The binder covers a patch of bacterial cyclic pyranopterin monophosphate synthase where an exposed β-strand edge runs beside a helix. The strand offers backbone hydrogen bonds, and the helix offers a hydrophobic face flanked by charged side chains. The structures and binding outcomes here all come from computation, not measurement.

Target sequence: MELTHLDGEGQAFMVDVGGKEMTERVAVAAALVKMKPETLELILAGNIKKGDVFASARIAGIMAAKRTPDLIPLCHPIPLTSAAVEVKPQKPDAVEIIVTVKCRYTTGVEMEALTAASVAALTIYDMCKAVDRGMEITCLRLLSKSGGRSGEYHRTETE

Starting minibinder, 76 residues: MARRLTDEELEEAEEAAAELLEELTGATVRVEVVPDDSDDGSGFTVSYEYDPETDEDTYTITLSELNAARRLRARR

A model of the two together, with the target as the first chain:
């Protein structure tokens, strides 16, 4: 490795840019499903024929995180250590999905979190499309990532 | 079920869920079913964790998620 950095006393040291360590890596992604207020009311009242919309979206998101390398061609299999999917109403007219994925590996899990959020959102759309064809899946984005040598990312513009 | 499950019924439900999730994922699976009793009923988090010492995925889910997963199996 080449010398690329000096410490606070002016001494050079090697920056290890060629090694990839097995570290804990965390990614958080989110998506939003916009809908008519009446559609959200039907979901919350349990009046969607196909079943419990939020429960179905939660489990679909978990399964999608595990299957990301089957869906995203340039993603290699990553041994996930955990995934969590939260689905919550954003009254009056939206549902927010938040996905947290973790691994201990040499690459991050951003795509796993994003894919899970996407598939959870698609599950909401599929279950509710008979009553609201105009739903919009939007704001699919990475909220944060951490654990790699390439630095942390935290989204700061969503308030 | 609207009623509270006995400990034995809960264990049977957890074992059946584990078998289902093992079929769907190809992994060794353990399931903990938790109540559907969040304050607003809408913010519950479904999760799993992999334990490298046992080589098992442990899912923490509600009965609603179990029923949703059963529907996935029935459509196969």
């Amino acid at each position: 490795m080449e010398l690329t950095h000096l410490d606070g006393e002016g001494q050079a040291f090697m920056v290890d840019v060629g090694g990839k360590e097995m570290t804990e890596r965390v990614a958080v992604a989110a998506a939003l499903v916009k809908m008519k207020p009446e559609t959200l009311e039907l979901i919350l009242a349990g009046n969607i024929k196909k079943g419990d919309v939020f429960a179905s979206a939660r489990i679909a998101g978990i399964m999608a995180a595990k299957r990301t390398p089957d869906l995203i061609p340039l993603c290699h299999p990553i041994p996930l250590t955990s995934a969590a999917v939260e689905v919550k109403p954003q009254k009056p007219d939206a549902v927010e999905i938040i996905v947290t994925v973790k691994c201990r590996y040499t690459t991050g899990v951003e795509m796993e979190a994003l894919t899970a959020a996407s598939v959870a959102a698609l599950t909401i759309y599929d279950m509710c499309k008979a009553v609201d064809r105009g739903m919009e899946i939007t704001c699919l984005r990475l909220l944060s990532k951490s654990g790699g040598r390439s630095g942390e990312y935290h989204r700061t513009e969503t308030e | 079920m609207a009623r509270r499950l006995t400990d034995e019924e809960l264990e049977e439900a957890e074992e059946a869920a584990a078998e289902l999730l093992e079929e769907l994922t190809g992994a060794t699976v353990r399931v903990e079913v938790v109540p559907d009793d969040s304050d607003d009923g809408s913010g519950f988090t479904v999760s799993y964790e992999y334990d490298p010492e046992t080589d098992e995925d442990t899912y923490t889910i509600t009965l609603s998620e179990l029923n949703a997963a059963r529907r996935l199996r029935a459509r196969r």

At the start, the binder's second strand pairs with the target strand along T81, A83 and V85. Its first helix meets target M63, K66 and R67, its third strand reaches I62 and K66, and its second helix lies against D52, A55, S56 and R58. Each trial mutates the binder, starting from the best design so far, and is compared with that design.

Trial 1 makes V46A, which is predicted to be beneficial and is carried forward. Like valine, alanine at this second-strand position touches target R58 and pairs with the backbone of V85. Nearby, binder F44 gains a backbone hydrogen bond to target V87 and contact with K88 and P89, while binder S42 and T45 lose contacts. The smaller side chain may let the strands settle together over a longer stretch.

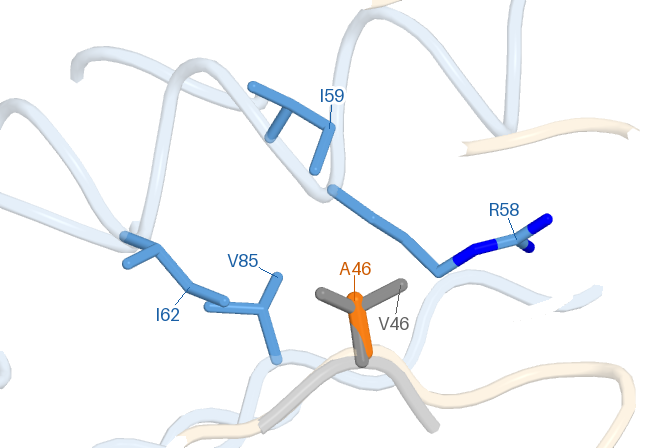
V46A with target R58, I59, I62 and V85, showing the old side chain in gray, the new one in orange and target residues in blue. Dashes in these pictures mark polar contacts in a single prediction; a bond that most other predictions lack is treated as absent in the text.

Trial 2 combines F44L and E65L, and the pair underperforms badly in silico. Binder F44 lies against target K88 and P89, while E65, in the second helix, forms a salt bridge with target R58. The leucines remove both an aromatic ring and a charge, but the variant cannot be placed reliably on the target, and neither loss can be singled out.

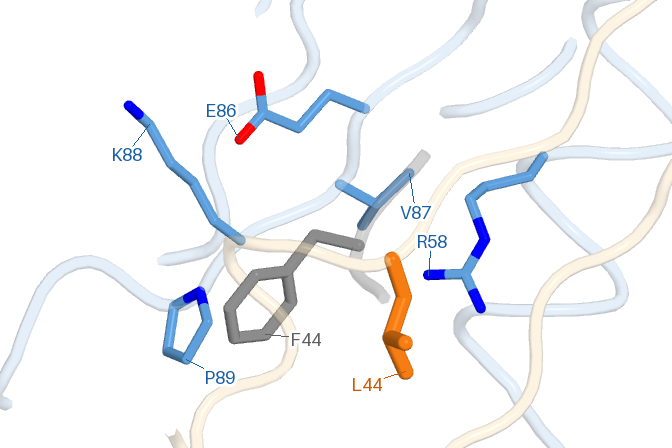
F44L beside target R58, E86, V87, K88 and P89.

In trial 3, S64T is predicted to be strongly deleterious. The binder's serine only grazes target D52 and A55, and the variant's binding mode is uncertain. Such light contact does not explain the result, though β-branched threonine may sit poorly in the second helix.

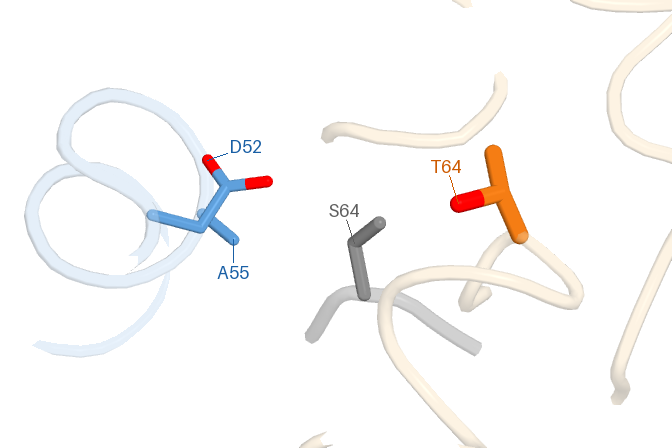
S64T laid onto the earlier design's pose, with target D52 and A55.

A68G, in trial 4, underperforms by a wide margin in silico. Binder A68 rests its methyl group on target A55 and S56, and with glycine no dependable complex emerges. Glycine removes that small packing surface and may also loosen the second helix.

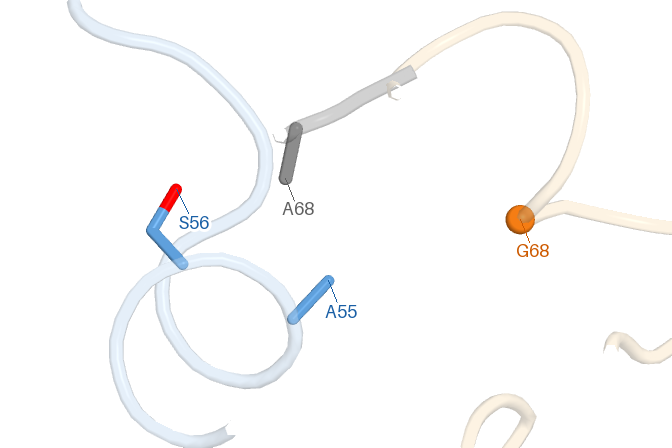
A68G overlaid on the earlier design's pose, near target A55 and S56.

Trial 5 makes E65F, with a strongly deleterious predicted effect. Besides pairing its charge with target R58, binder E65 lies against A55 and I59. Phenylalanine offers hydrophobic surface but no salt bridge, and the variant's position is unresolved. The lost charge, the added bulk or both may be responsible.

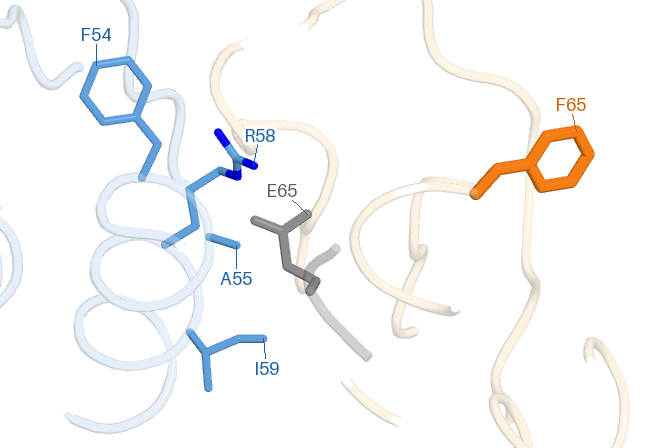
E65F placed on the earlier design's pose, with target F54, A55, R58 and I59.

In trial 6, Y59G greatly underperforms in silico. Binder Y59, on the third strand, makes only glancing contact with target I62, M63 and K66, yet the glycine variant has no trustworthy placement. Replacing a large, strand-favoring residue with glycine may destabilize the binder's own sheet.

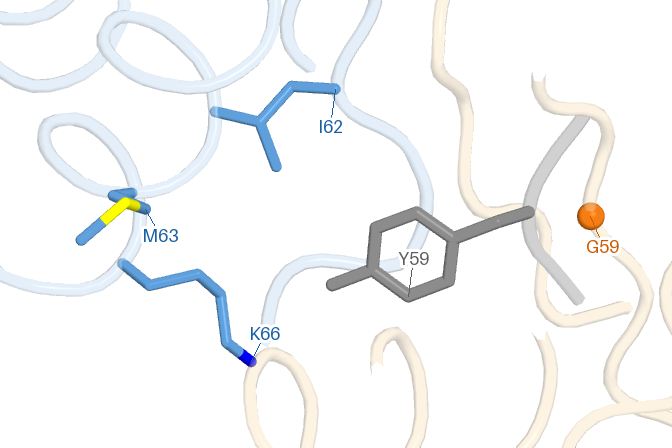
Y59G opposite target I62, M63 and K66.

Trial 7 pairs E49S with Y50L and is predicted to be highly deleterious. At the end of the binder's second strand, E49 touches target S82, and Y50 both rests on T81 and pairs with its backbone. The modelled variant is too uncertain to show which contacts survive, and the effects of the two mutations cannot be separated.

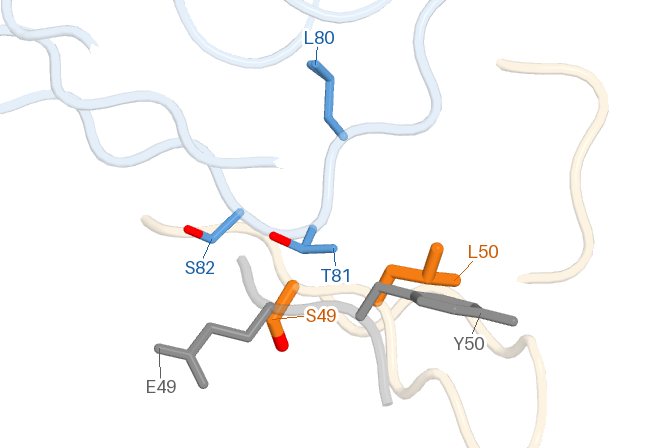
E49S and Y50L alongside target L80, T81 and S82.

Trial 8 introduces D57Q, which underperforms in silico. The salt bridge from this third-strand position to target K66 becomes a hydrogen bond. Binder Y59 also gains a hydrogen bond to that lysine, but binder F44 loses its hold on target V87, K88 and P89. Neutral partners appear not to make up for the aspartate's charge.

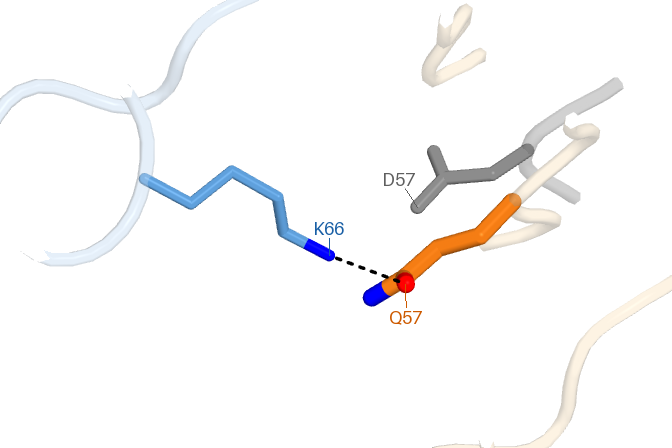
D57Q next to target K66.

Trial 9 introduces E65D, which outperforms the best design so far in silico and is kept alongside V46A. The shorter acid retains the salt bridge to target R58 and the contact with I59, while packing less on A55 and R58. Binder S64 now rests against target D52, and binder R71 hydrogen-bonds to the backbone of target K50. Keeping the charge on a shorter side chain may draw the second helix toward that target loop.

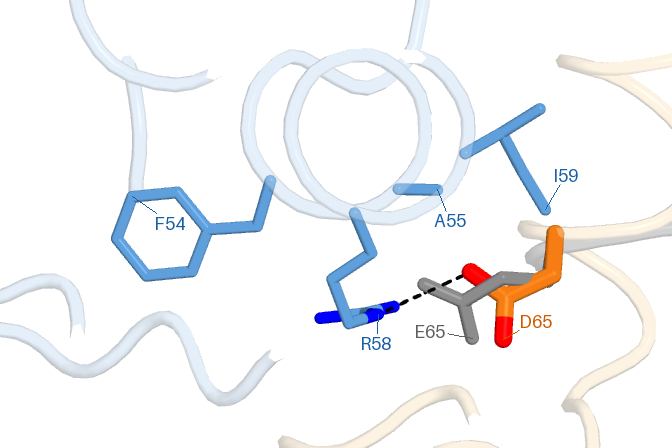
E65D among target F54, A55, R58 and I59.

S47H and S64N, made together in trial 10, are predicted to be strongly deleterious. Binder S47 sits against target A84, and binder S64 hydrogen-bonds to target D52. Larger side chains may crowd either site, but the variant yields no reliable arrangement in which to check this.

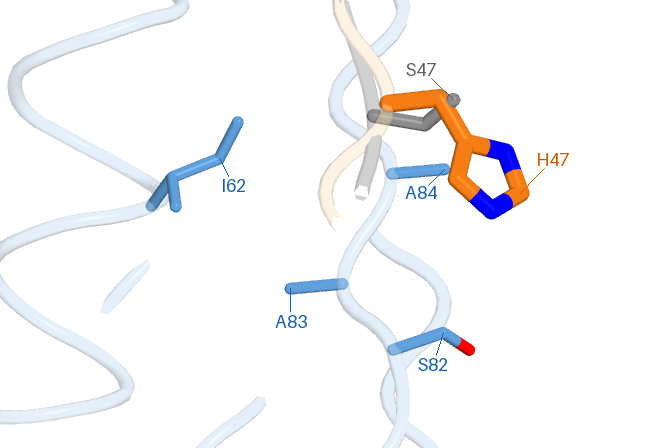
S47H with target I62, S82, A83 and A84.

Trial 11 combines D65T and R76D and underperforms severely in silico. Threonine cannot form the salt bridge that binder D65 makes with target R58, while aspartate at the binder's C-terminus removes a positive charge near target R67. How the variant would bind is unclear. Loss of the acid at position 65 fits trials 2 and 5, although R76D may contribute.

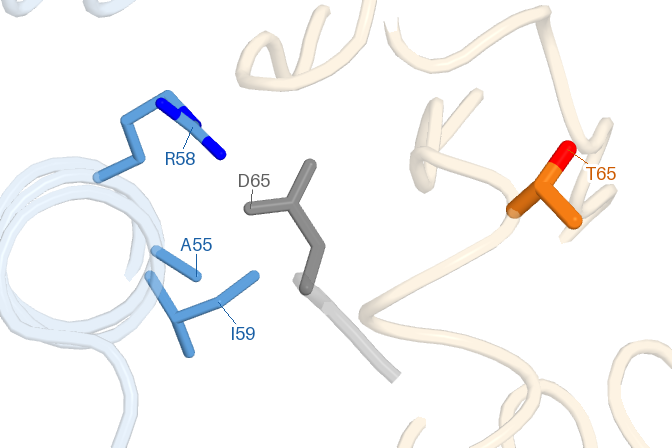
D65T laid onto the earlier design's pose, with target A55, R58 and I59.

For S47V, in trial 12, the predicted effect is large and deleterious. Serine sits directly against target A84, whereas valine only brushes I62, S82, A83 and A84. Binder T25 also loses contact with target K66, and binder F44 with target K88 and P89. Valine usually suits a strand, so its extra bulk or missing hydroxyl is the likelier problem.

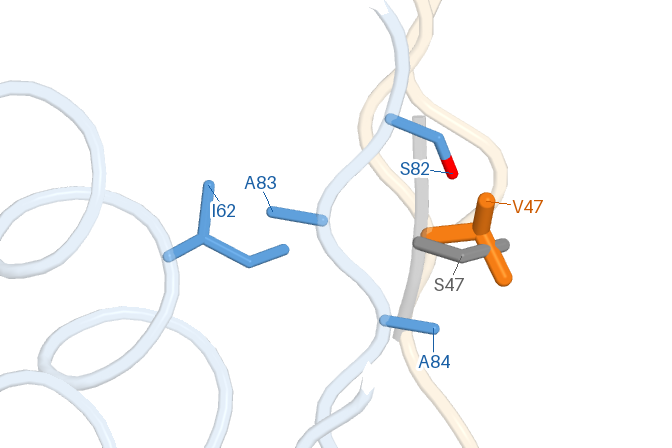
S47V near target I62, S82, A83 and A84.

Trial 13 makes T45W and R76Y, which together greatly underperform in silico. Tryptophan turns a light second-strand contact into packing on target E86, and tyrosine removes the like charge near target R67 while scarcely reaching it. Binder S64 loses its packing on target D52. These modest shifts do not account for the size of the drop.

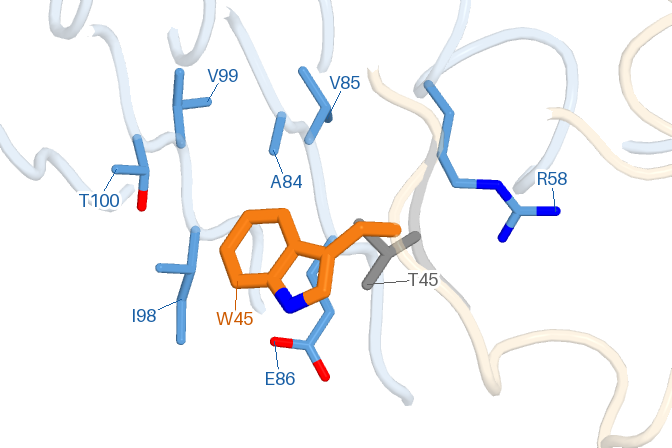
T45W with target R58, A84, V85, E86, I98, V99 and T100.

In trial 14, A46F is predicted to be highly deleterious. The ring adds contact with target I59 and I62, keeping the contact with R58 and the backbone bond to V85. However, binder D65 loses contact with target I59, and binder S64 parts from target D52. The bulk probably pushes the second helix away, consistent with alanine's advantage over valine here.

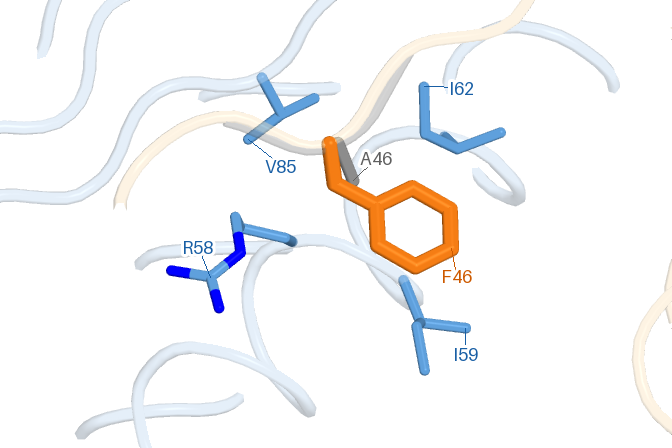
A46F facing target R58, I59, I62 and V85.

Trial 15 combines Y48M and Y50R, which outperform the best design so far in silico and are both carried forward. Methionine still touches target S82 but gives up the tyrosine's packing on I62, K66 and A83. Arginine still rests on target T81, though it brings a positive charge near K66. Both keep their backbone pairing. Binder L24, F44 and T45 gain contact with target M63, R58 and A84, respectively, as F44 leaves K88 and P89. The binder may seat better overall, but the local contacts do not explain the gain, and neither mutation can take sole credit.

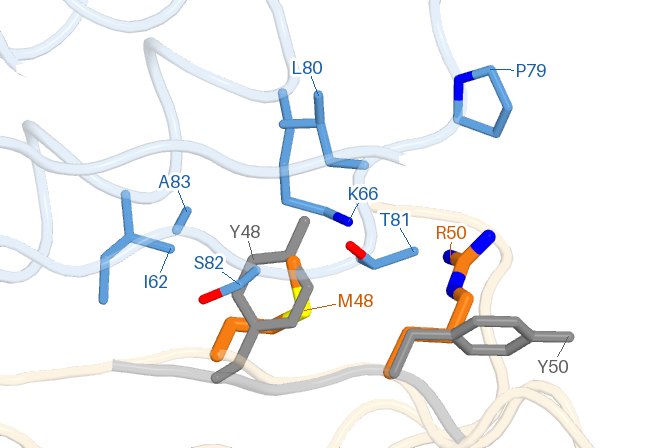
Y48M and Y50R with target I62, K66 and P79 through A83.

D57E, in trial 16, is predicted to be strongly deleterious. The salt bridge with target K66 persists, and binder R50 trades its proximity to that lysine for hydrogen bonds to the backbone of target P79 and L80. Meanwhile, binder M48 and A69 lose contact with target S82 and I59, respectively. The longer acid may shift the binder, though these mixed changes leave so large an effect unexplained.

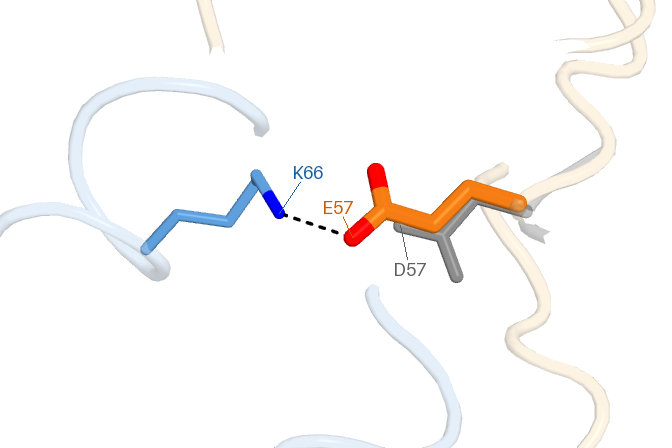
D57E beside target K66.

Trial 17 makes S47F and M48Y, and the variant underperforms heavily in silico. Phenylalanine keeps the contact with target A84, and the restored tyrosine regains packing on I62, K66 and A83. Binder E49 loses its hydrogen bond to target S82, and binder T25 and F44 lose contact with target M63 and R58, respectively. Bulk at position 47 would fit trials 10 and 12, but the reversion may also carry a cost.

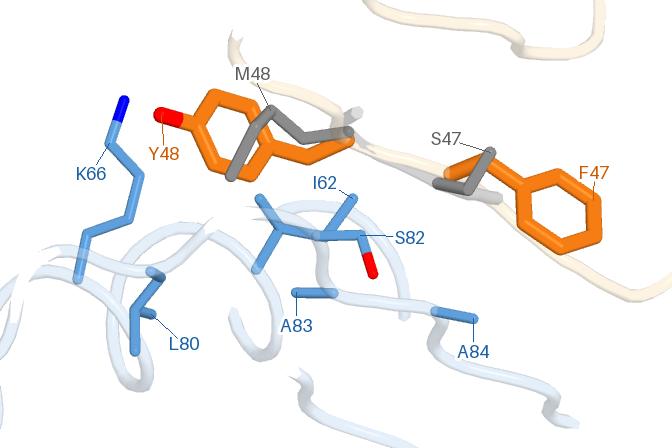
S47F and M48Y with target I62, K66, L80, S82, A83 and A84.

In trial 18, F44Q is predicted to be deleterious. Glutamine preserves the contact with target R58 and the backbone bond to V87. Farther along the strand, binder T45 loses packing on target A84, as do binder M48 and E49 on target S82. The aromatic residue may help hold the whole strand in position.

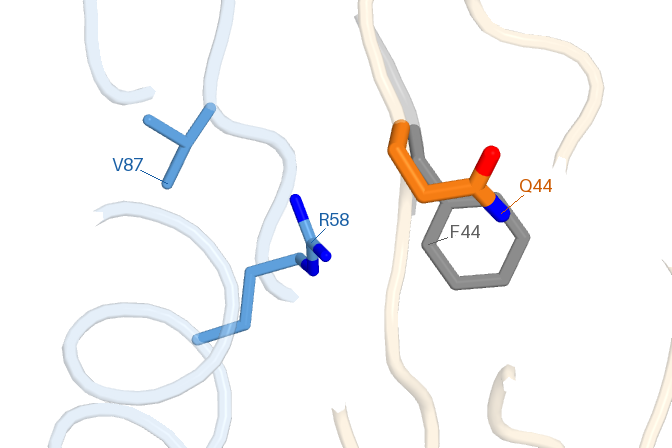
F44Q near target R58 and V87.

The best design overall comes from trial 15. It carries V46A, Y48M, Y50R and E65D, far outperforms the starting design in silico, and has a confidently predicted interface.

Final sequence: MARRLTDEELEEAEEAAAELLEELTGATVRVEVVPDDSDDGSGFTASMERDPETDEDTYTITLSDLNAARRLRARR

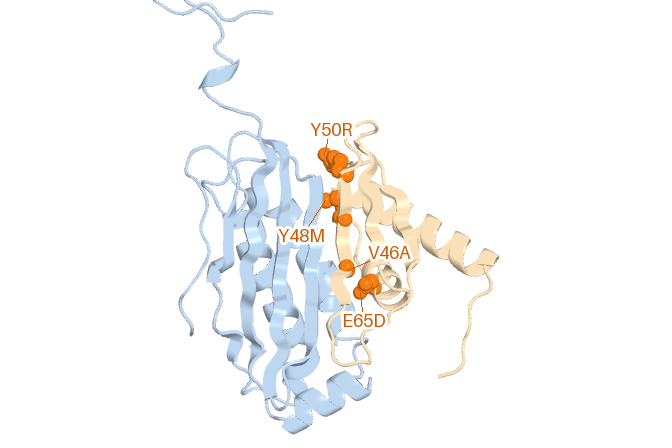
The whole final complex, with the target in pale blue, the binder in pale orange and side chains that differ from the start as orange spheres.

Against this target, the predictions favor a binder strand, positions 44 to 50, that pairs its backbone with target T81, A83, V85 and V87. Along it they prefer aromatic phenylalanine at 44, small alanine at 46 and small, polar serine at 47. Methionine at 48 and arginine at 50 are supported only as a pair.

Facing the target helix, they favor two short acids: binder D57 for target K66 and binder D65 for target R58. Aspartate is preferred to glutamate at both positions. They also favor keeping binder S64 beside target D52, binder A68 against target A55 and S56, and the large Y59 on the third strand. Binder L24 and T25 cover target M63 and binder A69 touches target I59, though no alternatives are tested there.

The changes to avoid, by these predictions, are removing either acid's charge, enlarging binder positions 46, 47 or 64, and placing glycine at 59 or 68. Side chains that let the strand and second helix seat together appear to matter more than extra packing at any one position.